Q: The target is a bacterial KaiB domain protein: MSNYLLRLYITGNSLNSQRAIANLLKLCREELNNKYQVEIIDVLEEPARAEREKILVTPTLIKQLPPPLQRIIGDLSNRENVICGLDLIDQ

The starting antibody Fv is: VH: QVQLVQSGAEVKKPGASVKVSCKASGYTFTDGIINWVRQAPGQGLEWMGNIGLRDGETNYNEKFKNRVTMTRDTSTSTVYMELSSLRSEDTAVYYCAREHLLSLGYWGQGTLVTVSS VL: DIVMTQSPDSLAVSLGERATINCKSSQSLLDEEYEEDHFTWYQQKPGQPPKLLIYWASIRSSGVPDRFSGSGSGTDFTLTISSLQAEDVAVYYCQNTLGGIGTFGGGTKVEIK

A model of the two together, with the target as the first chain:
């Protein structure tokens, strides 16, 4: 049983950042149950990490695990696009 | 990389005032909110108030609002907390902390203020 | 004012065993706009400033080991250390963060049995 490792890159504590975090957590609770780990990275606080991961815009969500690595840009408000774009549920 | 460096320890007499400084580095100063939290010896954490660095707006814990003043100096990236009419029960370590994701993510090293006759 | 009540005041746990700390708030900390609990845990080791441990009730701060987990909602919150290590000896504080930074709990001291 693999856990999902999800990393959300944000810029500061803006309303856009808060919305993306809330949308991510709601999606995880509703679609992934307790089989996930979430990490929030603020590019203002960890710029070297964002640079290594090639984060060009925020918010950006990376599914690190399970492979393959996939990304979604935006505040995650369209949950079906996020689910499909990151292949979060085995079909 | 975010750092908060506070001024050194102070010894004061009852009735005096103390002004503790907190210098920020490692991010844009004007986008943050700095909080002050104190801890008396052997005791828990007590929130005193905060200041928005963009607008200088302050929110004070009701317990302290008549004795505390928080200010900022954007030219030096420094926040100040002044506590007046000091009493012996104000003996504590005073921390500044920067808000991060609606929590206190970065903390200064603390400033011991001792109030004794 | 929202009162944060931690229990127990102190806790002794053998290395490798589970530690559980509870915190109750006098009012719900659920943010109605975001539908998330604005609730935070801090760790304070002797002689150090507090360190952010868990925010939004369940999100681990960067660098916090996965043996730390937060759970609960509304008024009842729990911090769990699944396998206590020597470096986890500290005082743990909860905090109300609904509507901004609020009051702290009284702290729970965790020691090795």
């Amino acid at each position: 049983m693999s856990n999902y490792l999800l990393r959300l890159y944000i810029t500061g504590n803006s309303l856009n950042s808060q919305r993306a975090i809330a949308n991510l957590l709601k999606l995880c609770r509703e679609e992934l149950n307790n089989k996930y780990q979430v990490e929030i990275i603020d590019v203002l606080e960890e710029p070297a990490r964002a640079e290594r991961e090639k984060i060009l815009v925020t918010p950006t969500l990376i599914k690190q695990l399970p492979p393959p690595l996939q990304r979604i840009i935006g505040d995650l408000s369209n949950r079906e696009n996020v689910i499909c774009g990151l292949d979060l549920i085995d079909q | 990389q975010v750092q908060l460096v506070q001024s050194g320890a102070e010894v004061k007499k009852p009735g005096a005032s103390v002004k503790v400084s907190c210098k920020a580095s490692g991010y844009t100063f004007t986008d943050g909110i700095i909080n002050w939290v104190r801890q008396a010896p052997g005791q828990g954490l007590e929130w005193m108030g905060n200041i928005g660095l963009r607008d200088g707006e302050t929110n004070y814990n009701e317990k302290f609002k008549n004795r505390v003043t928080m200010t900022r100096d954007t030219s030096t990236s420094t926040v100040y907390m002044e506590l007046s009419s000091l009493r012996s029960e104000d003996t504590a370590v005073y921390y500044c902390a920067r808000e991060h994701l609606l929590s206190l993510g970065y903390w200064g090293q603390g400033t011991l203020v001792t109030v004794s006759s | 004012d929202i009162v944060m009540t931690q229990s127990p005041d102190s806790l002794a746990v053998s290395l490798g065993e589970r530690a559980t700390i509870n915190c109750k708030s006098s009012q719900s900390l659920l943010d109605e706009e975001y539908e998330e609990d604005h609730f935070t845990w801090y760790q304070q080791k002797p002689g150090q400033p507090p360190k952010l441990l868990i925010y939004w009730a369940s999100i681990r701060s960067s660098g916090v080991p996965d043996r730390f987990s937060g759970s609960g909602s509304g008024t009842d919150f729990t911090l769990t250390i699944s396998s206590l290590q020597a470096e986890d000896v500290a005082v743990y504080y909860c905090q109300n963060t609904l509507g901004g930074i609020g009051t702290f709990g009284g702290g729970t001291k965790v020691e090795i049995k």

A: Every structure and binding outcome here is a prediction from a modeled interface, not a measurement.

Q: Numbering each chain sequentially, is light-chain Ile59Leu expected to keep, gain or lose binding?

A: Likely to gain binding, so it becomes the baseline. In CDR-L2, isoleucine rests against target Leu25 and Ile40. Leucine keeps both and also reaches Val38. Moving the branch farther from the backbone probably suits the shape of this hydrophobic patch.

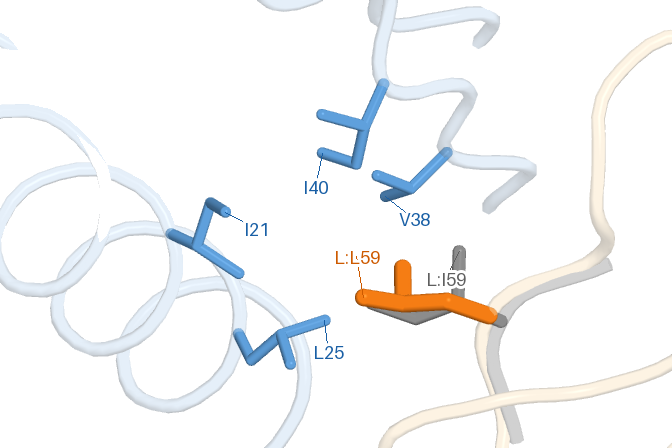
Light-chain Ile59Leu, with the old side chain gray, the new one orange, and target Ile21, Leu25, Val38 and Ile40 blue. Each close-up shows one of several predicted models, with close polar atoms joined by dashes; the text follows the consensus of the predictions, so the two can differ.

Q: Does light-chain His38Met disrupt association with the target?

A: No, it is predicted to promote association, and it joins the baseline. Neither side chain at this CDR-L1 position holds a target contact. Elsewhere, heavy-chain Leu102 now meets target Gln18 and light-chain Tyr34 hydrogen-bonds to it, while light-chain Glu36 leaves target Ala22. Methionine may help indirectly by settling the neighboring loops.

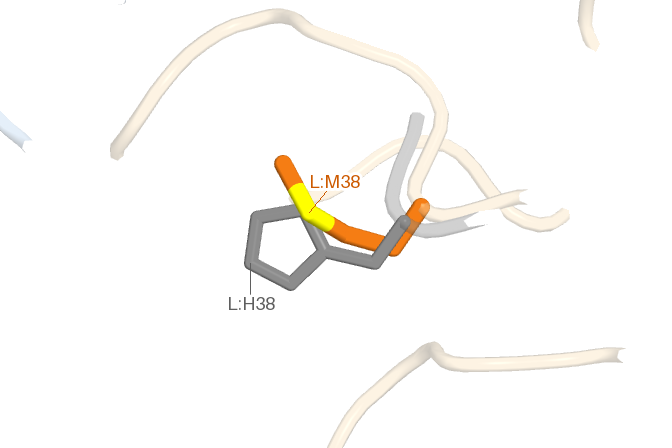
Light-chain His38Met, with no target residue close enough to draw.

Q: What's the likely effect of heavy-chain Tyr106Ser?

A: Likely no real change, and the baseline stays. This CDR-H3 tyrosine lies against target Glu45 and hydrogen-bonds to it. Serine does neither, and heavy-chain Leu102 loses target Gln18, which suggests these contacts are dispensable.

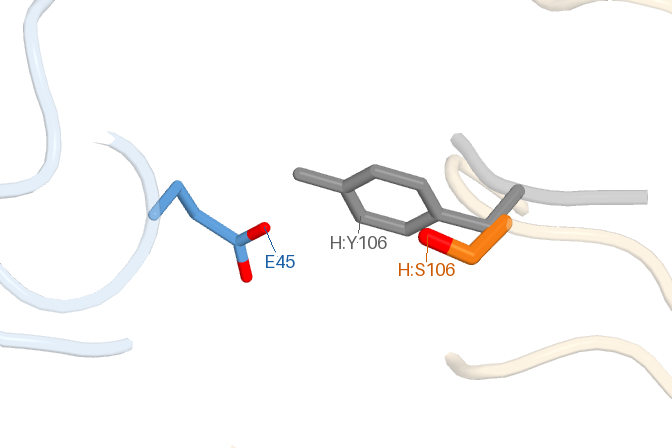
Heavy-chain Tyr106Ser beside target Glu45.

Q: Tell me what heavy-chain Leu101Trp does to affinity.

A: It lowers predicted affinity. In CDR-H3, leucine nestles against target Ile10 and Ile21, with a backbone hydrogen bond to Asn13. Tryptophan keeps these and spreads over Gly12, Asn13, Ser17 and Gln18. However, heavy-chain His100 loses its hydrogen bond to target Asp42 while gaining contact with Asn13, and heavy-chain Leu102 and Tyr106 lose packing. The bulky ring seems to gain surface at its neighbors' expense.

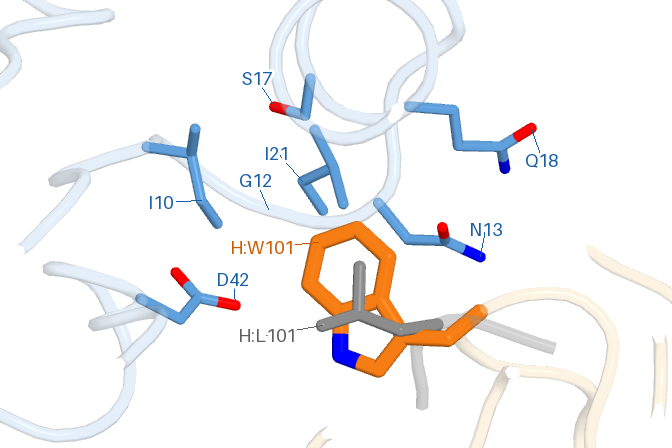
Heavy-chain Leu101Trp among target Ile10, Gly12, Asn13, Ser17, Gln18, Ile21 and Asp42.

Q: Is a candidate with heavy-chain Glu99Tyr and Tyr106His plus light-chain Glu35Tyr expected to keep, gain or lose binding?

A: Likely to lose binding. In CDR-L1, Glu35 forms a salt bridge with target Lys26 and a backbone hydrogen bond to Arg29, whereas tyrosine merely grazes Arg29. In CDR-H3, position 99 only brushes target Asn13 either way, and His106 keeps the hydrogen bond to Glu45 but not the packing. Heavy-chain Leu102 also loses target Gln18. The missing salt bridge is a plausible cause, though no mutation is isolated.

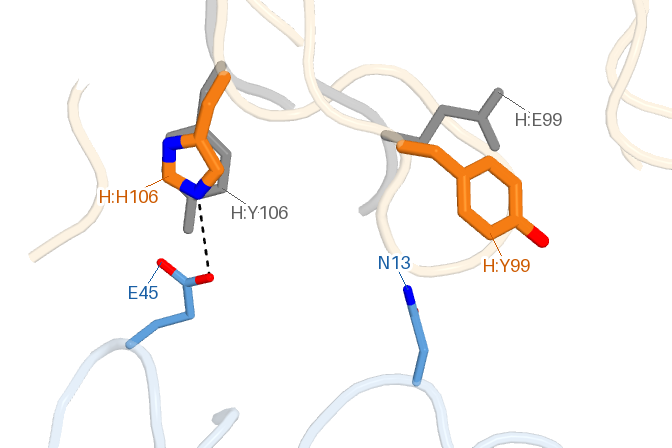
Heavy-chain Tyr106His and Glu99Tyr with target Asn13 and Glu45.

Q: Does light-chain Ser62Pro disrupt association?

A: Yes, association is predicted to weaken. Both residues at this CDR-L2 position only skim target Glu46. Heavy-chain Leu102 loses target Gln18, while heavy-chain His100 gains target Glu45 and light-chain Glu36 regains target Ala22. These mixed shifts do not clearly explain the loss.

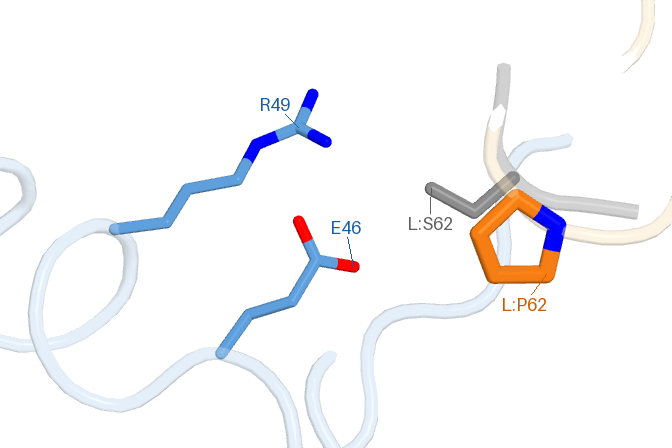
Light-chain Ser62Pro near target Glu46 and Arg49.

Q: What's the likely effect of heavy-chain Arg98Gln and Tyr106Arg with light-chain Glu36Leu?

A: Likely a large loss in binding, with no reliable placement on the target. In the baseline, Arg98 in CDR-H3 has no lasting contact, Tyr106 engages target Glu45, and Glu36 in CDR-L1 touches target Leu25 and pairs with Arg29. Leucine cannot form that salt bridge, which may contribute, but the mutations cannot be judged separately.

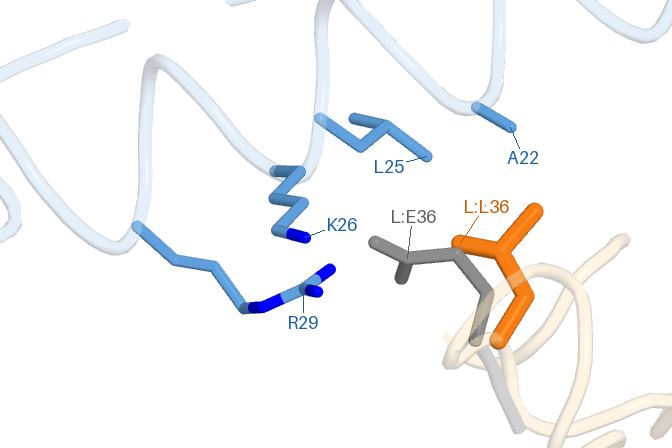
Light-chain Glu36Leu with target Ala22, Leu25, Lys26 and Arg29.

Q: Tell me what heavy-chain Tyr106Val with light-chain Trp56Tyr and Leu59Pro does to affinity.

A: It sharply lowers predicted affinity, and the bound arrangement becomes uncertain. In the baseline, Trp56 in CDR-L2 covers Gln18, Ile21, Ala22 and Leu25 on a target helix, Leu59 fills the adjoining patch, and Tyr106 meets target Glu45. A smaller ring and a proline could undermine that hydrophobic seat, although each mutation's share is unknown.

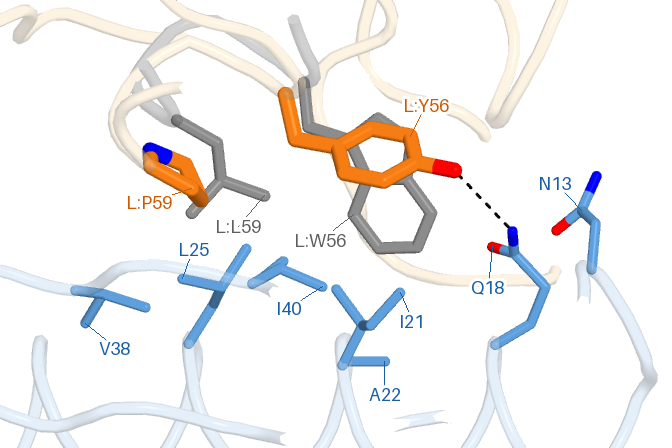
Light-chain Trp56Tyr and Leu59Pro with target Asn13, Gln18, Ile21, Ala22, Leu25, Val38 and Ile40.

Q: Is light-chain Leu59Phe expected to keep, gain or lose binding?

A: Likely to lose binding heavily. Leucine fits against target Leu25, Val38 and Ile40, while the phenylalanine candidate cannot be placed with confidence. Its rigid ring is hydrophobic too, but is probably too large for the space.

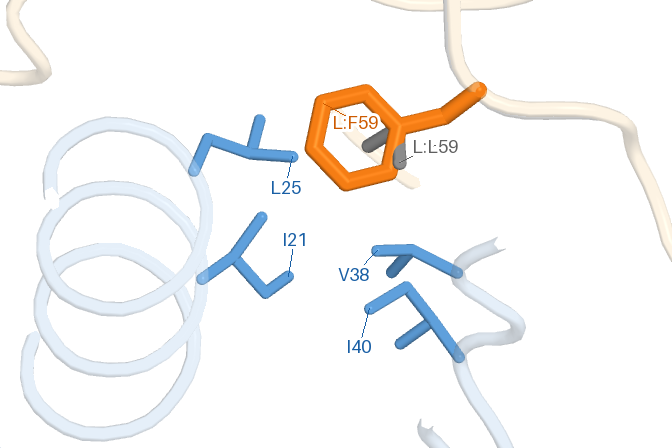
Light-chain Leu59Phe laid onto the baseline's pose, with target Ile21, Leu25, Val38 and Ile40.

Q: Does heavy-chain Arg98Gly disrupt association?

A: No, predicted association improves, and this becomes the baseline. The arginine pairs with target Glu45 in the starting design but has no stable contact by this stage. Glycine has none either, so the contacts leave the gain unexplained.

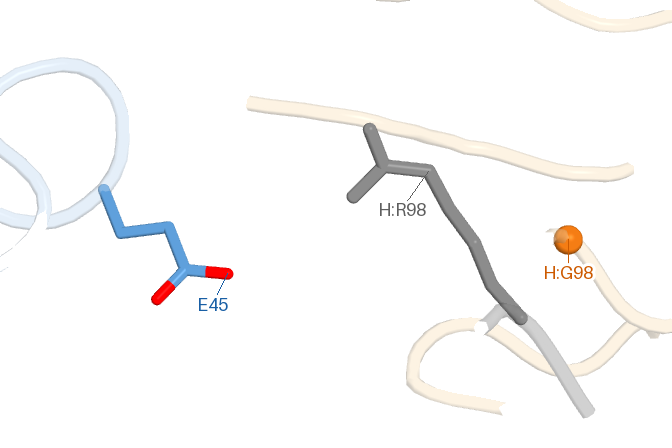
Heavy-chain Arg98Gly near target Glu45.

Q: What's the likely effect of light-chain Glu33Asp, Tyr34Leu and Thr97Ala together?

A: Likely a large loss in binding. Tyr34 in CDR-L1 lies against target Gln18 and Ala22 and hydrogen-bonds to Gln18. Leucine touches both but lacks the hydrogen bond. Positions 33 in CDR-L1 and 97 in CDR-L3 make no persistent contact before or after. That makes Tyr34Leu the suspect, though this candidate alone cannot settle it.

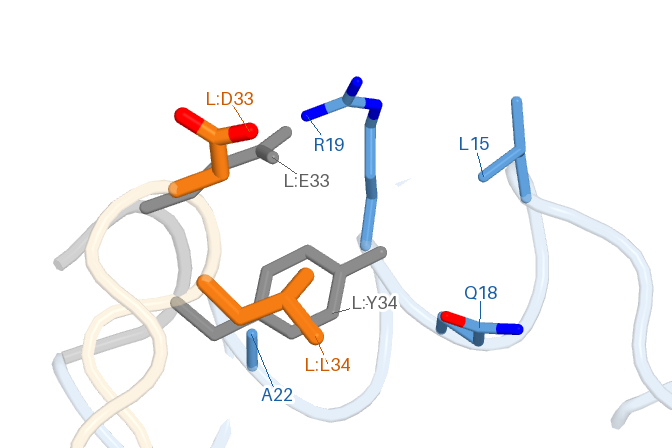
Light-chain Tyr34Leu and Glu33Asp with target Leu15, Gln18, Arg19 and Ala22.

Q: Tell me what light-chain Tyr34Leu alone does to affinity.

A: It greatly lowers predicted affinity, even without the other mutations. Here leucine keeps only target Ala22, losing both the packing and the hydrogen bond at Gln18. This part of the helix appears to favor tyrosine's broad ring and hydroxyl.

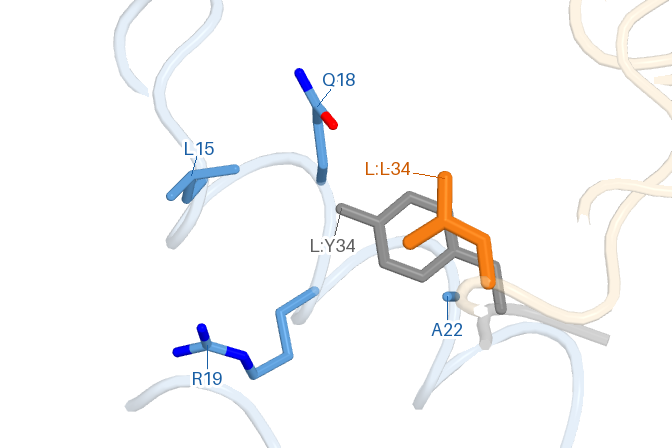
Light-chain Tyr34Leu with target Leu15, Gln18, Arg19 and Ala22.

Q: Is heavy-chain Leu101Tyr expected to keep, gain or lose binding?

A: Likely to lose a great deal. Tyrosine retains leucine's contacts with target Ile10, Ile21 and Asn13 and adds a hydrogen bond to Asp42, but heavy-chain His100 loses its own bond to Asp42. Tryptophan costs that same bond, suggesting that large aromatics here displace the neighboring histidine.

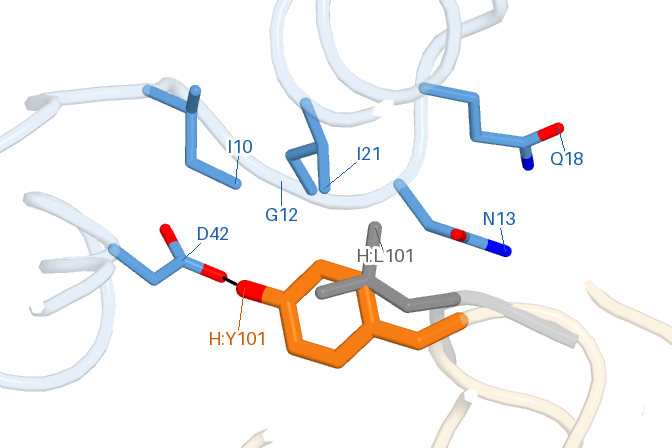
Heavy-chain Leu101Tyr among target Ile10, Gly12, Asn13, Gln18, Ile21 and Asp42.

Q: Does light-chain Tyr34Glu disrupt association?

A: Yes, severe disruption is predicted. Glutamate hardly reaches target Gln18 and Ala22, the hydrogen bond disappears, and light-chain Glu35 loses its packing against target Lys26. As with leucine, a side chain without the ring and hydroxyl seems a poor substitute.

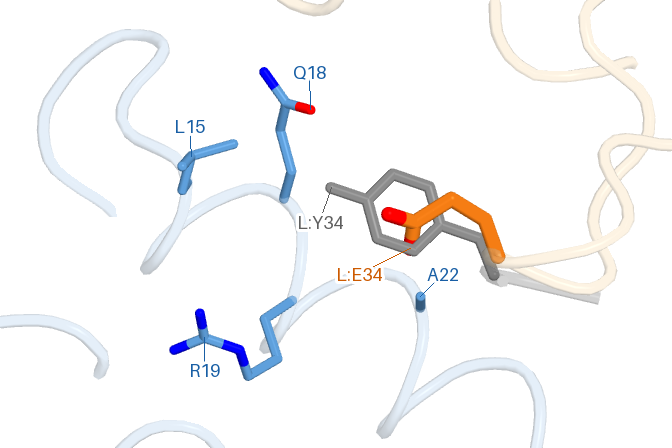
Light-chain Tyr34Glu with target Leu15, Gln18, Arg19 and Ala22.

Q: What's the likely effect of light-chain Leu59Val?

A: Likely a large loss in binding. In the current baseline, leucine touches target Leu25 and Ile40, and so does valine, so the partners alone do not explain it. The shorter side chain, branched near the backbone like the original isoleucine, may fill the patch less snugly.

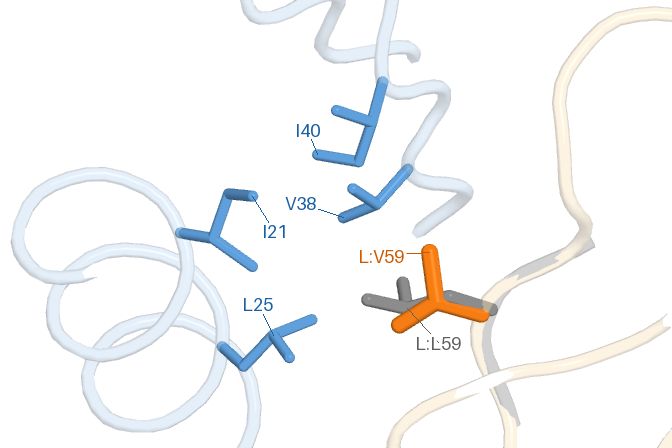
Light-chain Leu59Val with target Ile21, Leu25, Val38 and Ile40.

Q: Tell me what light-chain Leu59Asp does to affinity.

A: It lowers predicted affinity steeply, leaving no trustworthy model of the complex. Replacing leucine would put a charge against target Leu25 and Ile40, which probably offer nothing to compensate for the water it must shed.

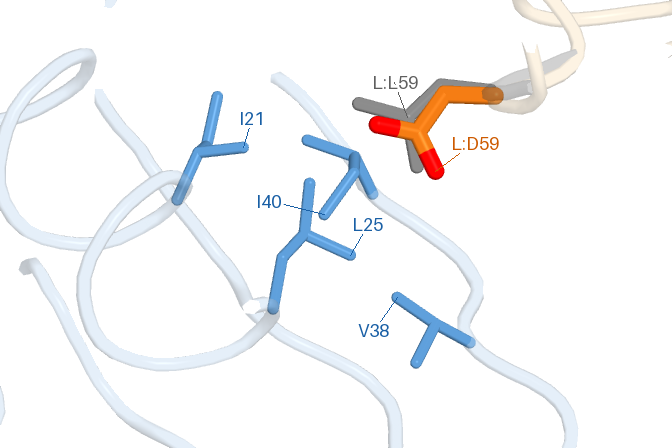
Light-chain Leu59Asp laid onto the baseline's pose, with target Ile21, Leu25, Val38 and Ile40.

Q: Is heavy-chain Gly56Ala with light-chain Glu33Asp and Ser58Ile expected to keep, gain or lose binding?

A: Likely to gain binding, and all three enter the baseline. Heavy-chain position 56 in CDR-H2 and light-chain position 33 hold no target contact in either form. In CDR-L2, Ile58 lightly brushes target Leu25, where serine has no regular contact. It may extend the hydrophobic surface, but the evidence is thin and no single mutation earns the credit.

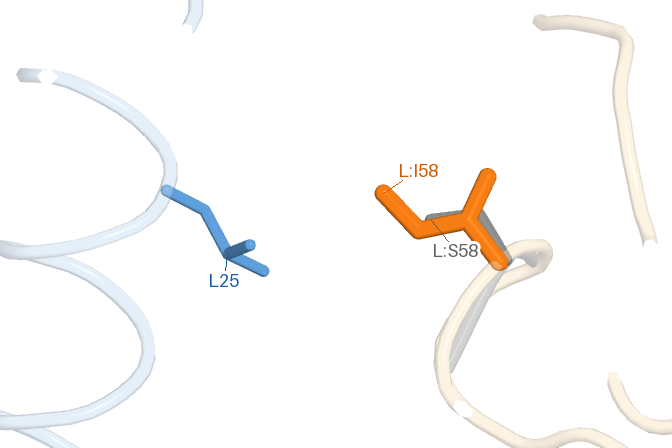
Light-chain Ser58Ile beside target Leu25.

Q: Does light-chain Tyr55Ile disrupt association?

A: Yes, weaker association is expected, so the baseline stands. This framework tyrosine just grazes target Ile40. Isoleucine loses that touch, although light-chain Leu59 picks up target Val38. Such small changes explain little, but the ring may support the nearby loops.

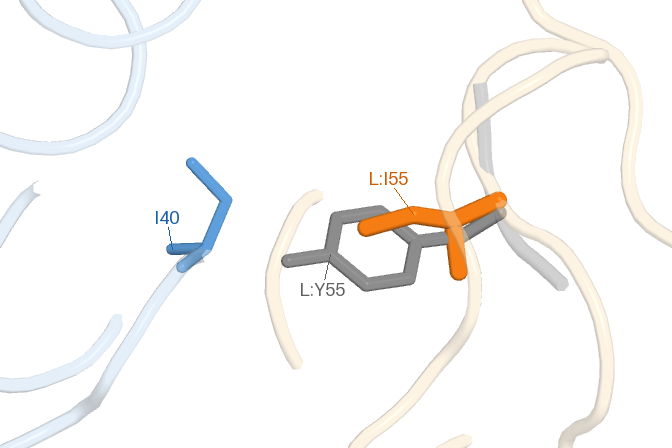
Light-chain Tyr55Ile beside target Ile40.

Q: Which design comes out best overall?

A: It carries heavy-chain Gly56Ala and Arg98Gly with light-chain Glu33Asp, His38Met, Ser58Ile and Ile59Leu. It is predicted to bind far better than the start, with a confidently modeled interface.

Its sequence is: VH: QVQLVQSGAEVKKPGASVKVSCKASGYTFTDGIINWVRQAPGQGLEWMGNIGLRDAETNYNEKFKNRVTMTRDTSTSTVYMELSSLRSEDTAVYYCAGEHLLSLGYWGQGTLVTVSS VL: DIVMTQSPDSLAVSLGERATINCKSSQSLLDEDYEEDMFTWYQQKPGQPPKLLIYWAILRSSGVPDRFSGSGSGTDFTLTISSLQAEDVAVYYCQNTLGGIGTFGGGTKVEIK

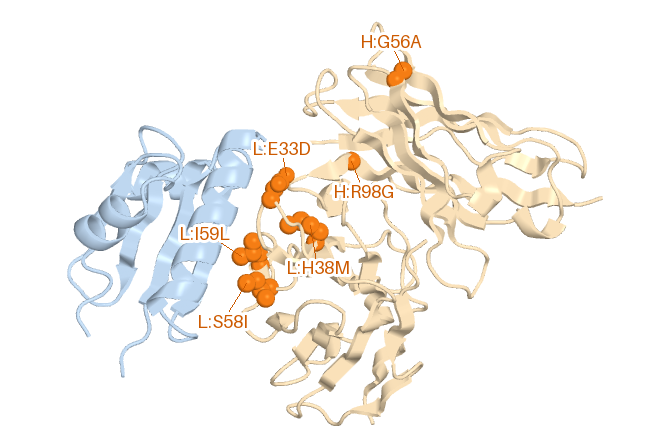
The final complex, with the target pale blue, the binder pale orange and the side chains that differ from the start as orange spheres.

Q: What does this target want from a binder?

A: The predictions favor closely fitted hydrophobic side chains: light-chain Leu59 against target Leu25 and Ile40, and heavy-chain Leu101 against target Ile10 and Ile21, leaving heavy-chain His100 room to bond with target Asp42. They also favor light-chain Tyr34, whose ring and hydroxyl suit target Gln18 and Ala22.

Light-chain Trp56 along the helix and the salt bridges from light-chain Glu35 and Glu36 to target Lys26 and Arg29 look worth keeping, though they change only in combined candidates. Heavy-chain Tyr106 tolerates serine, and positions without direct contact can help, as light-chain Met38 and heavy-chain Gly98 do.

The predictions argue against smaller, aromatic or charged replacements for light-chain Leu59, large aromatics at heavy-chain 101, and, in the light chain, leucine or glutamate at 34, isoleucine at 55 and proline at 62.